# Side-chain chemistry of a minibinder against a DUF4864 protein

The site on this DUF4864 domain-containing protein from Paracoccaceae mixes aliphatic and aromatic side chains with charged and polar groups, spread over helices, strands and loops. A binder must cover the nonpolar surface while leaving polar groups with either a partner or access to water. The starting point is an 87-residue minibinder that meets the site with two helices. Every structure and outcome described here is computed, and none is measured.

Target sequence: MKQIILAILIVVGMSARDANADEARNMAVENVITRQIEAFRADDVERAFEFASPTIQRIFRNPQVFGHMVQHGYPMVWRAGDVEFLELRMVDGQLKQKVGIRDTTGDTHLLDYHMIKQDGTWKINGVELLKLPGMAV

Starting binder sequence: DEEAEKLLALLERATEGLDRLLQEYEEMKRRLERRARRRDDDRDERERRRLERYERLLIKMFKAMPPMINILLKLEQKAQREEEQEQ

The two are predicted to dock like this:
């Protein structure tokens, strides 16, 4: 009786802690992406660059070059409309957040945000524009 | 991974060159804007067309960066999988 009750409490406690940790991670990832998008809307490329990973910061060297890359390479991120957070999953040791972004013309784009944790903080290591499924020729 | 290191080095050199080109573009733009108070002449119009061609080149180069970065990310992920499998 006592050992079965203890085993149940341990299992319940482990499950609740895992769910809370996953929820906290999910919110932290969503907050990082949201804050970078808000920085772009405010023309604050210096702040937006702070959310980029060390690798991205090394490649671009400064926020102005980074901002131009986003403006021209990811216009739907540079001036995002509605943002919808979709599947968050682990792929080959890297956390990926799928995001739907509506652009200024009303078109929806599907993106995959590659997330990396550095010194206790989530950073954006890359963004991949995804093709729409079922777009056959 | 040697391919990933080579691509990273290429991207670093490319962004250094883009930074210099962007600074030159901004300087040319500021000079042309300061002269905008003068009457129109063919020299200003030729300089404006040159600035527009330079801008289009910069935009093309910036648009090419995301696919190259995505290739780098895929190379790094492949190398990480291979290391984990060998352990």
């Amino acid at each position: 009786m006592k050992q079965i009750i203890l085993a149940i409490l341990i299992v319940v406690g482990m499950s609740a802690r895992d769910a809370n940790a996953d929820e906290a991670r999910n919110m932290a990832v969503e907050n990082v992406i949201t804050r970078q998008i808000e920085a772009f809307r405010a023309d604050d490329v210096e702040r937006a660059f702070e959310f980029a990973s060390p690798t991205i910061q090394r490649i671009f060297r400064n926020p102005q070059v980074f901002g131009h890359m986003v403006q021209h390479g990811y216009p739907m991120v540079w001036r995002a409309g509605d943002v919808e957070f979709l599947e968050l999953r682990m792929v080959d040791g890297q956390l990926k957040q799928k995001v739907g972004i509506r652009d200024t013309t009303g078109d929806t784009h599907l993106l995959d945000y590659h997330m990396i944790k550095q010194d206790g903080t989530w950073k954006i290591n890359g963004v991949e524009l995804l093709k729409l499924p079922g777009m056959a020729v | 991974d040697e391919e990933a290191e080579k691509l990273l080095a290429l991207l670093e050199r490319a962004t250094e060159g883009l930074d210099r080109l962007l600074q030159e573009y901004e300087e040319m733009k500021r000079r042309l804007e300061r002269r905008a108070r003068r009457r129109d002449d063919d020299r200003d119009e030729r300089e404006r067309r040159r600035l527009e061609r330079y801008e289009r080149l910069l935009i093309k180069m910036f648009k090419a960066m995301p696919p190259m970065i995505n290739i780098l990310l895929k190379l790094e992920q492949k190398a990480q999988r291979e290391e984990e499998q060998e352990q």

Replacements are always in the binder. Each design is built on, and compared with, the best design so far, initially the starting sequence.

## Design 1

Asp19→Glu + Pro66→Ile is predicted to be tolerated, without gain, and is not kept. On helix 1, the longer Glu19 preserves the hydrogen bond to target Asn62. On helix 2, Ile66 covers target Met69 and Tyr74, as proline does, and also reaches Gly73. Binder Lys74, however, loses its salt bridge to target Glu128.

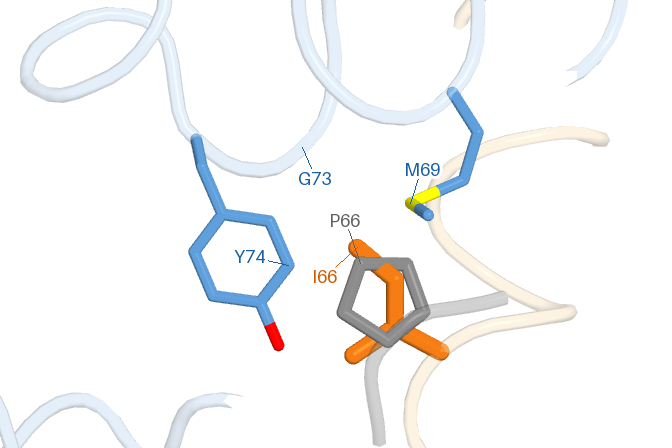
Pro66→Ile beside target Met69, Gly73 and Tyr74, with the old side chain gray, the new one orange and target residues blue. In every panel, a dashed line is a polar contact in that particular model; the text counts only contacts that most of the models share.

## Design 2

Asn70→Gln + Gln80→Glu comes out level in the prediction and is set aside. Asn70 on helix 2 only grazes the target, whereas glutamine, one methylene longer, hydrogen-bonds to the backbone of target Val127. Position 80 has no lasting contact in either form. The loss of binder Lys74's salt bridge and of binder Arg81's contact with target Asp92 may offset the new bond.

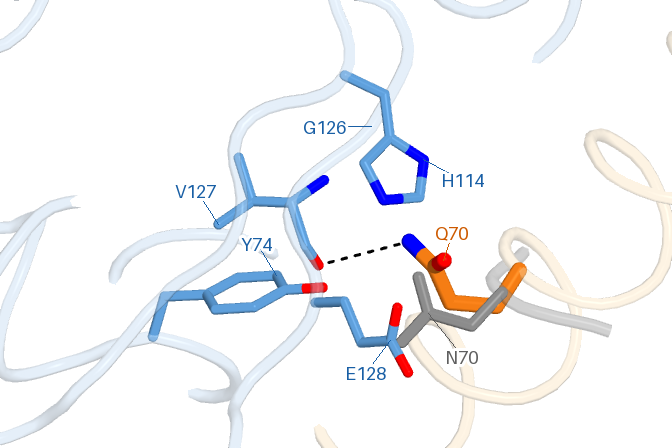
Asn70→Gln near target Tyr74, Val127 and Glu128.

## Design 3

Asp19→Glu + Pro66→Ile + Asn70→Gln leaves predicted binding about the same, so the starting design stays. Glu19 and Ile66 behave as in design 1, and Gln70 hydrogen-bonds to both target Tyr74 and the Val127 backbone. The salt bridge to target Glu128 is again absent, and the added contacts bring no net benefit.

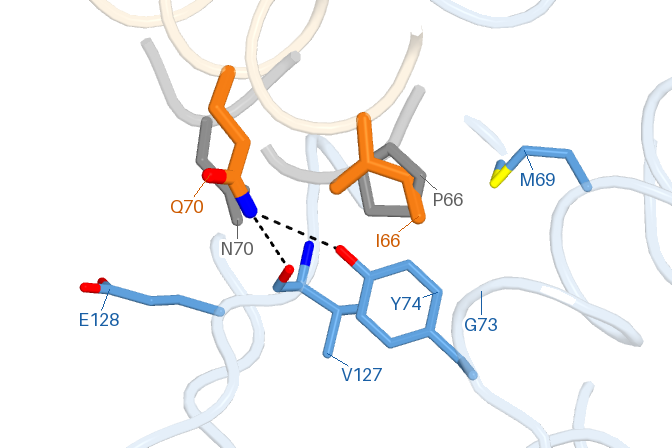
Pro66→Ile + Asn70→Gln with target Met69, Tyr74, Val127 and Glu128.

## Design 4

Asp19→Glu + Phe62→Val underperforms in silico and is dropped. Phe62 on helix 2 lies against target Val65, His68, Met69 and His72. The smaller valine misses Val65, which binder Leu18 now touches, and Glu19 lacks the hydrogen bond to target Asn62. Since Glu19 is tolerated in designs 1 and 3, removal of the aromatic ring is the likelier cause.

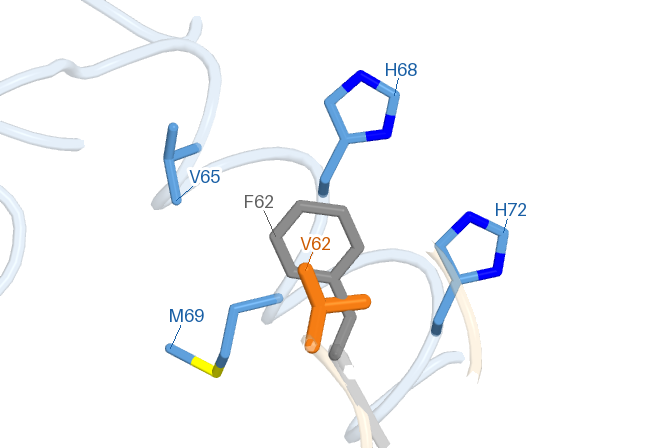
Phe62→Val against target Val65, His68, Met69 and His72.

## Design 5

Leu11→Phe + Pro66→Gln + Leu73→Tyr is predicted to be severely damaging and is discarded. Originally, Leu11 rests on target Ile59, Pro66 on target Met69 and Tyr74, and Leu73 on target Asn125. The variant cannot be placed reliably, so its contacts are unknown. Crowding by the two rings or a polar amide on nonpolar surface could each contribute.

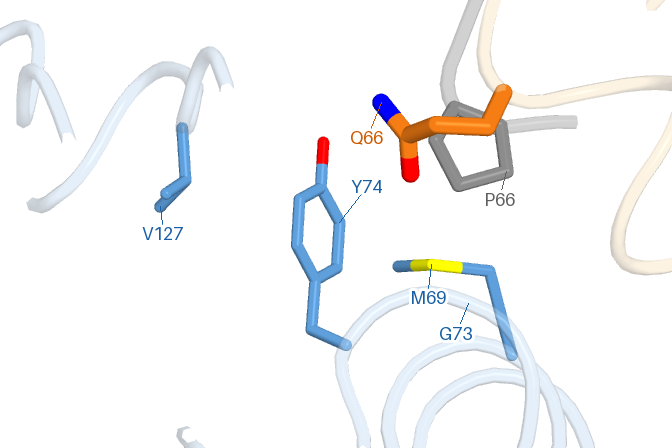
Pro66→Gln, laid onto the earlier design's pose, near target Met69, Gly73, Tyr74 and Val127.

## Design 6

Leu8→Thr + Phe62→Val comes out far behind in the prediction. Leu8 on helix 1 covers part of target Ile59, while the short, polar threonine merely brushes target Arg58. Val62 again falls short of target Val65, and a new salt bridge from binder Glu76 to target Arg58 does not rescue the design. The steeper fall than in design 4 suggests that losing nonpolar bulk at position 8 adds a cost.

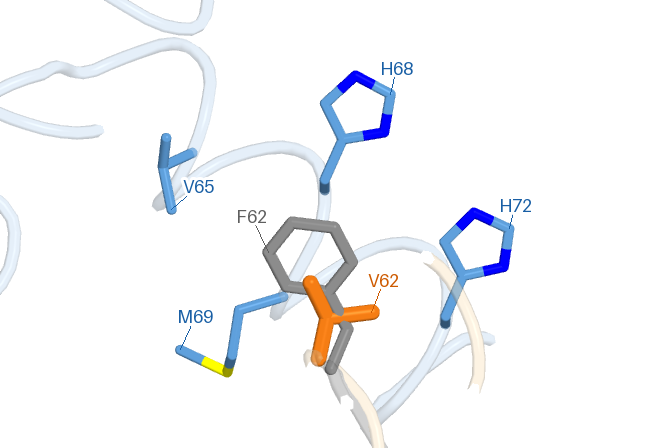
Phe62→Val facing target Val65, His68, Met69 and His72.

## Design 7

Glu12→Asp + Phe62→Lys is predicted to weaken binding greatly, and neither replacement is kept. No trustworthy arrangement of the complex emerges. The shorter aspartate may strain the salt bridge that Glu12 makes with target Arg58, and lysine would bring a charge to the ring's place against target Val65 and Met69. The two effects cannot be separated.

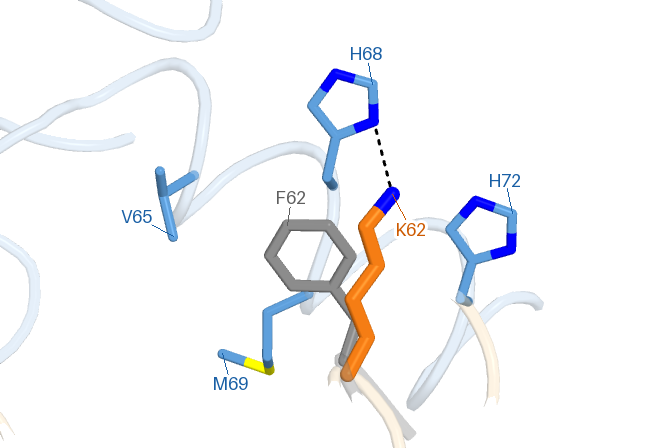
Phe62→Lys with target Val65, His68, Met69 and His72.

## Design 8

Ile69→Leu + Glu76→Gln outperforms the starting design in silico and becomes the best design so far. On helix 2, Leu69 keeps isoleucine's contact with target Phe60 and extends to target Met69. Gln76 lightly touches target Thr55 and Asn125, where glutamate has no stable partner. Leucine branches farther from the backbone, which may suit both the helix and this nonpolar patch, and a neutral amide should be easier to bury than a carboxylate. Either could explain the gain.

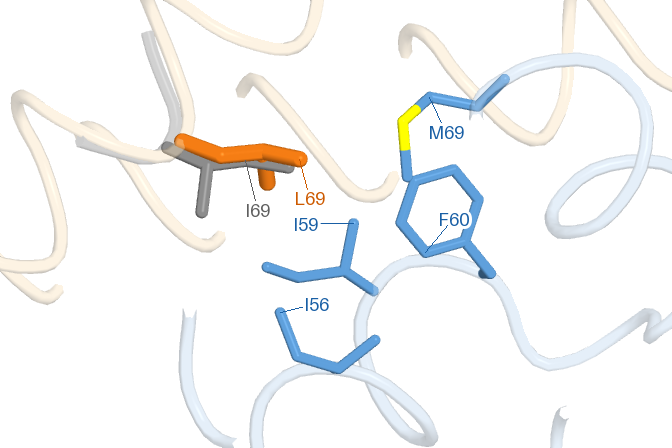
Ile69→Leu among target Ile56, Ile59, Phe60 and Met69.

## Design 9

Asp19→Glu + Phe62→Trp + Leu72→Phe comes out behind design 8 in the prediction. Trp62 meets the same target residues as phenylalanine, Glu19 keeps its hydrogen bond, and Phe72 settles on target Thr55, which leucine only skims. Elsewhere, binder Glu16 loses its salt bridge to target Arg61, and binder Lys63 and Pro66 part from target His72 and Met69, respectively. The larger rings may be displacing their neighbors.

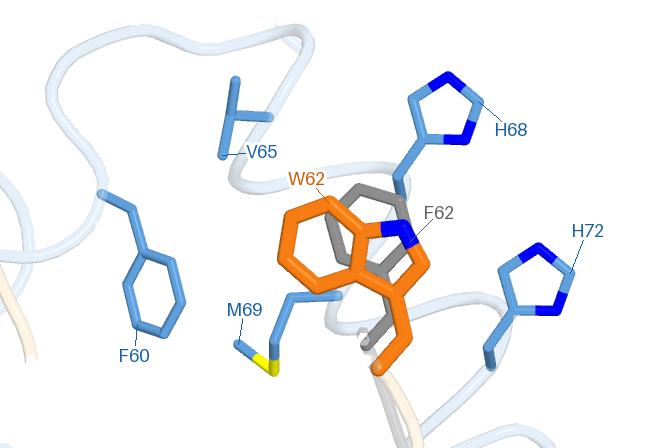
Phe62→Trp beside target Phe60, Val65, His68, Met69 and His72.

## Design 10

Pro66→Phe + Leu69→Ser + Gln80→Met is predicted to be highly damaging. Phe66 retains target Tyr74 but gives up Met69 and Gly73. Ser69 scarcely reaches target Phe60 and loses Met69, while Met80 lacks even glutamine's faint contact with the target's Asp92 loop. Binder Phe62 also leaves target Val65. Thinner packing across the nonpolar center probably explains the decline.

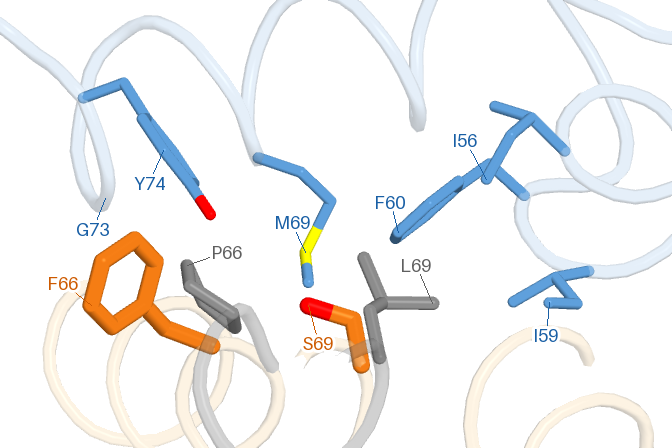
Pro66→Phe + Leu69→Ser near target Phe60, Met69, Gly73 and Tyr74.

## Design 11

Glu5→Ser + Arg81→Gly is predicted to be tolerated, although it is not carried forward. Near opposite ends of the binder chain, Glu5 pairs with target Arg58 and Arg81 with target Asp92. Both salt bridges disappear with little consequence, plausibly because water competes well for charges at the rim of an interface.

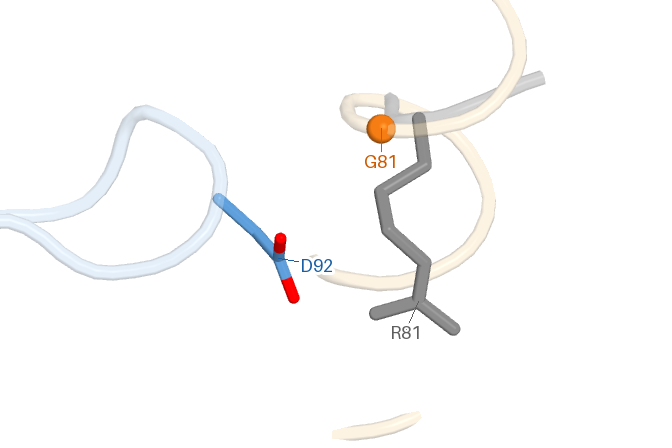
Arg81→Gly beside target Asp92.

## Design 12

Pro66→Arg + Asn70→Tyr performs about as well in silico as design 8, which stays in place. Arg66 trades contact with target Met69 for a hydrogen bond to the target's Gly73 backbone and contact with its Leu129. Tyr70 leans on target Glu128. Hydrogen bonds also form elsewhere, but two costs may cancel these gains: binder Lys74 approaches the similarly charged target Lys96, and binder Phe62 loses target Val65.

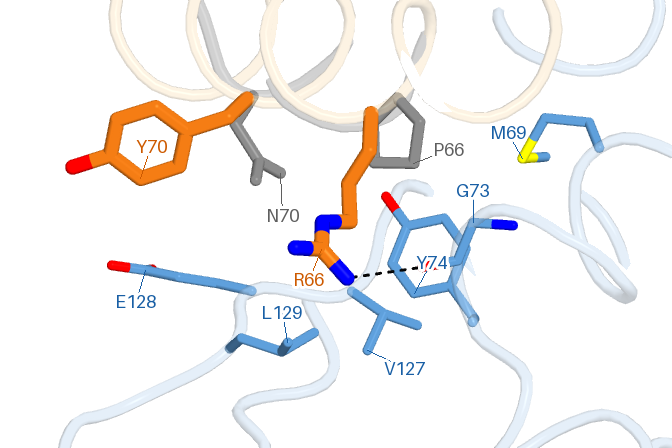
Pro66→Arg + Asn70→Tyr with target Gly73, Tyr74, Glu128 and Leu129.

## Design 13

Leu8→Ile + Met65→Leu + Met68→Leu is predicted to strengthen binding and becomes the best design so far. Position 8 shifts from target Arg58 and Ile59 to Thr55 and Arg58. Leu65 preserves methionine's contacts with target Phe60 and Met69, and position 68 remains off the interface. Binder Gln76 gains a hydrogen bond to target Asn125, while binder Gln77 loses one to target Gln94. The less flexible leucines may steady helix 2, but the contacts single out no cause.

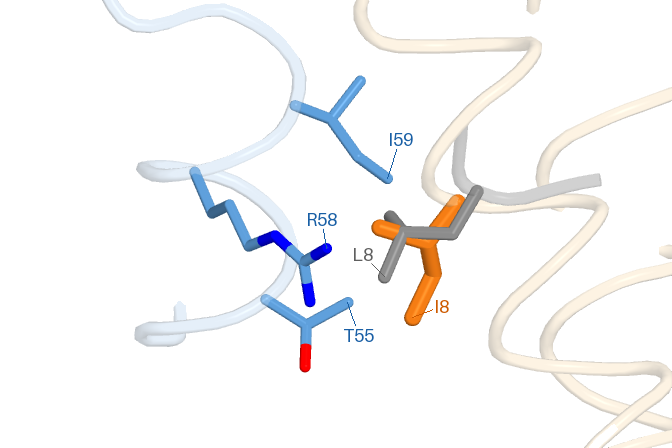
Leu8→Ile near target Thr55, Arg58 and Ile59.

## Design 14

Glu33→Lys + Arg39→Gly comes out level with design 13 in the prediction and is not adopted. Position 33 on helix 1 and position 39 in the loop have no persistent target contact before or after, which probably explains why even a charge reversal matters little.

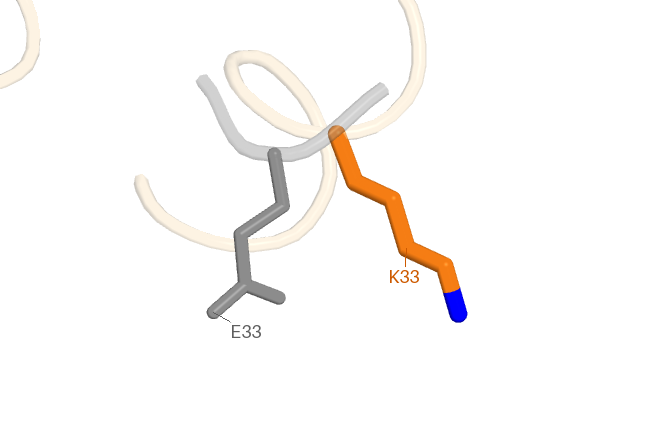
Glu33→Lys, with no target residue close enough to draw.

## Design 15

Thr15→Val + Lys63→Asp + Asn70→Gln is predicted to weaken binding. On helix 1, valine preserves threonine's packing against target Ile59 and Phe60 and adds Val65, but has no hydroxyl to bond to the Ile59 backbone. Asp63 hardly reaches target His72, against which the longer lysine rests, and Gln70 contacts target Glu128. Because Gln70 is tolerated earlier, suspicion falls on positions 15 and 63.

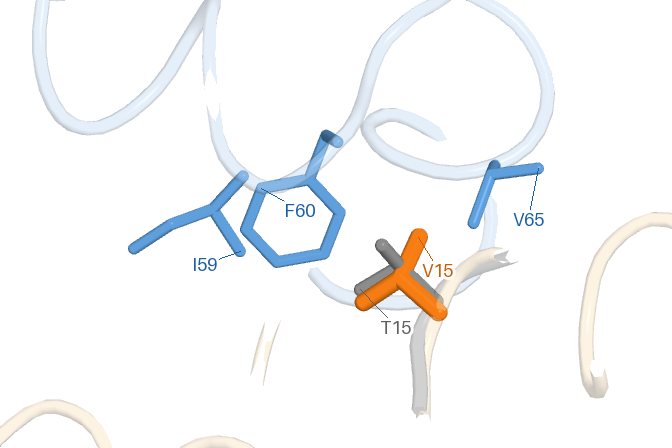
Thr15→Val against target Ile59, Phe60 and Val65.

## Design 16

Asp19→Glu + Gln77→Ala is neutral in the prediction, so design 13 stays. Either acid at position 19 hydrogen-bonds to target Asn62 and touches Val65. Alanine largely surrenders glutamine's contact with target Gln94, suggesting that this peripheral contact contributes little.

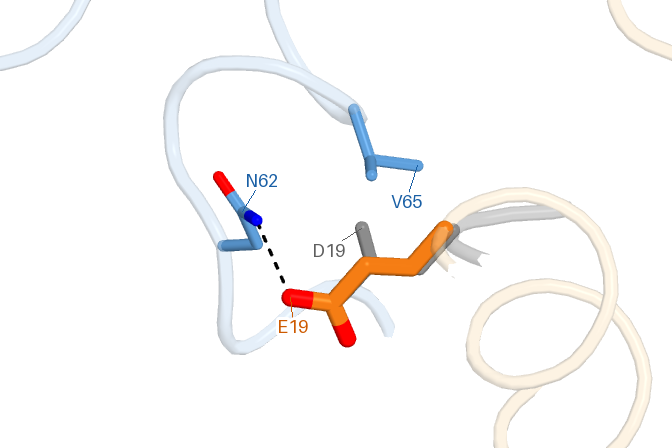
Asp19→Glu beside target Asn62 and Val65.

## Design 17

Phe62→Tyr + Leu69→Asn underperforms by a wide margin in silico. Tyr62 remains aromatic but loses target Val65. Asn69 abandons target Phe60 and Met69 for glancing contacts with Ile56, Asn125 and Gly126. Both replacements bring polar groups to the nonpolar center, where shedding water is likely to be costly.

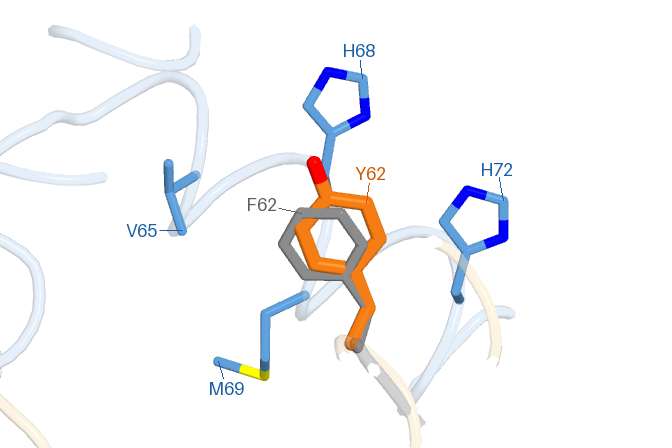
Phe62→Tyr with target Val65, His68, Met69 and His72.

## Design 18

Pro66→Ile + Asn70→Gln is predicted to be tolerated, with no advantage, and is not kept. Ile66 matches proline's contacts with target Met69, Gly73 and Tyr74. Gln70 turns asparagine's faint contacts into hydrogen bonds with target Tyr74 and the Val127 backbone. As in design 3, these may merely substitute for bonds to water.

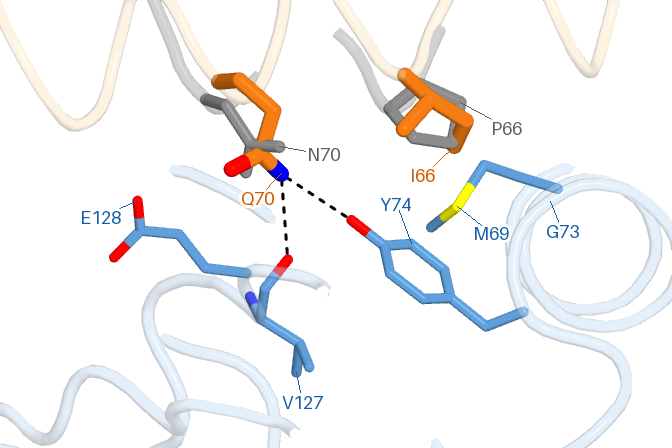
Pro66→Ile + Asn70→Gln near target Met69, Gly73, Tyr74, Val127 and Glu128.

## The resulting binder

Design 13 is the best overall, coming out ahead of the start with a confidently predicted interface. It carries Leu8→Ile + Met65→Leu + Met68→Leu + Ile69→Leu + Glu76→Gln.

Final binder sequence: DEEAEKLIALLERATEGLDRLLQEYEEMKRRLERRARRRDDDRDERERRRLERYERLLIKMFKALPPLLNILLKLQQKAQREEEQEQ

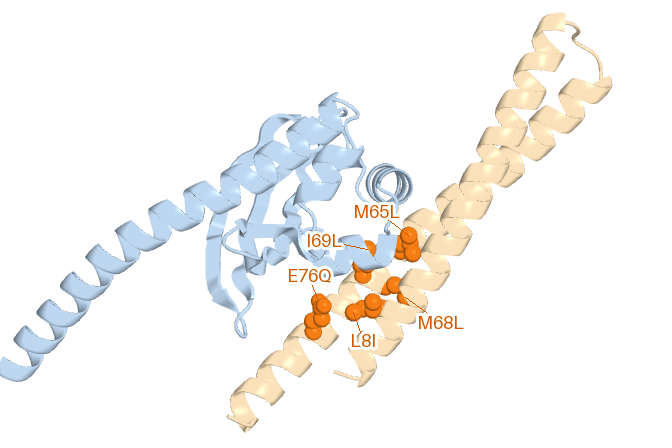
The final complex, with the target pale blue, the binder pale orange and side chains that differ from the start as orange spheres.

## What the target asks of a binder

The predictions favor a closely fitted nonpolar center: binder Phe62 against target Val65, His68, Met69 and His72, and binder Leu65 and Leu69 against target Phe60 and Met69. Along the target's Thr55 to Phe60 stretch, they favor aliphatic side chains at binder positions 8 and 11 and a hydrogen-bonding threonine at 15. Binder position 19 accepts either acid, position 66 accommodates proline, isoleucine or arginine, and neutral Gln76 is present in both improved designs.

Because replacements always come in groups, these preferences are inferences. Still, every design that alters binder Phe62 or makes position 69 polar falls behind, as do those that swap interface leucines for aromatic rings. Extra hydrogen bonds from position 70 and the outermost salt bridges appear to matter little. The predictions favor conservative adjustments of shape that keep the target's nonpolar patch covered.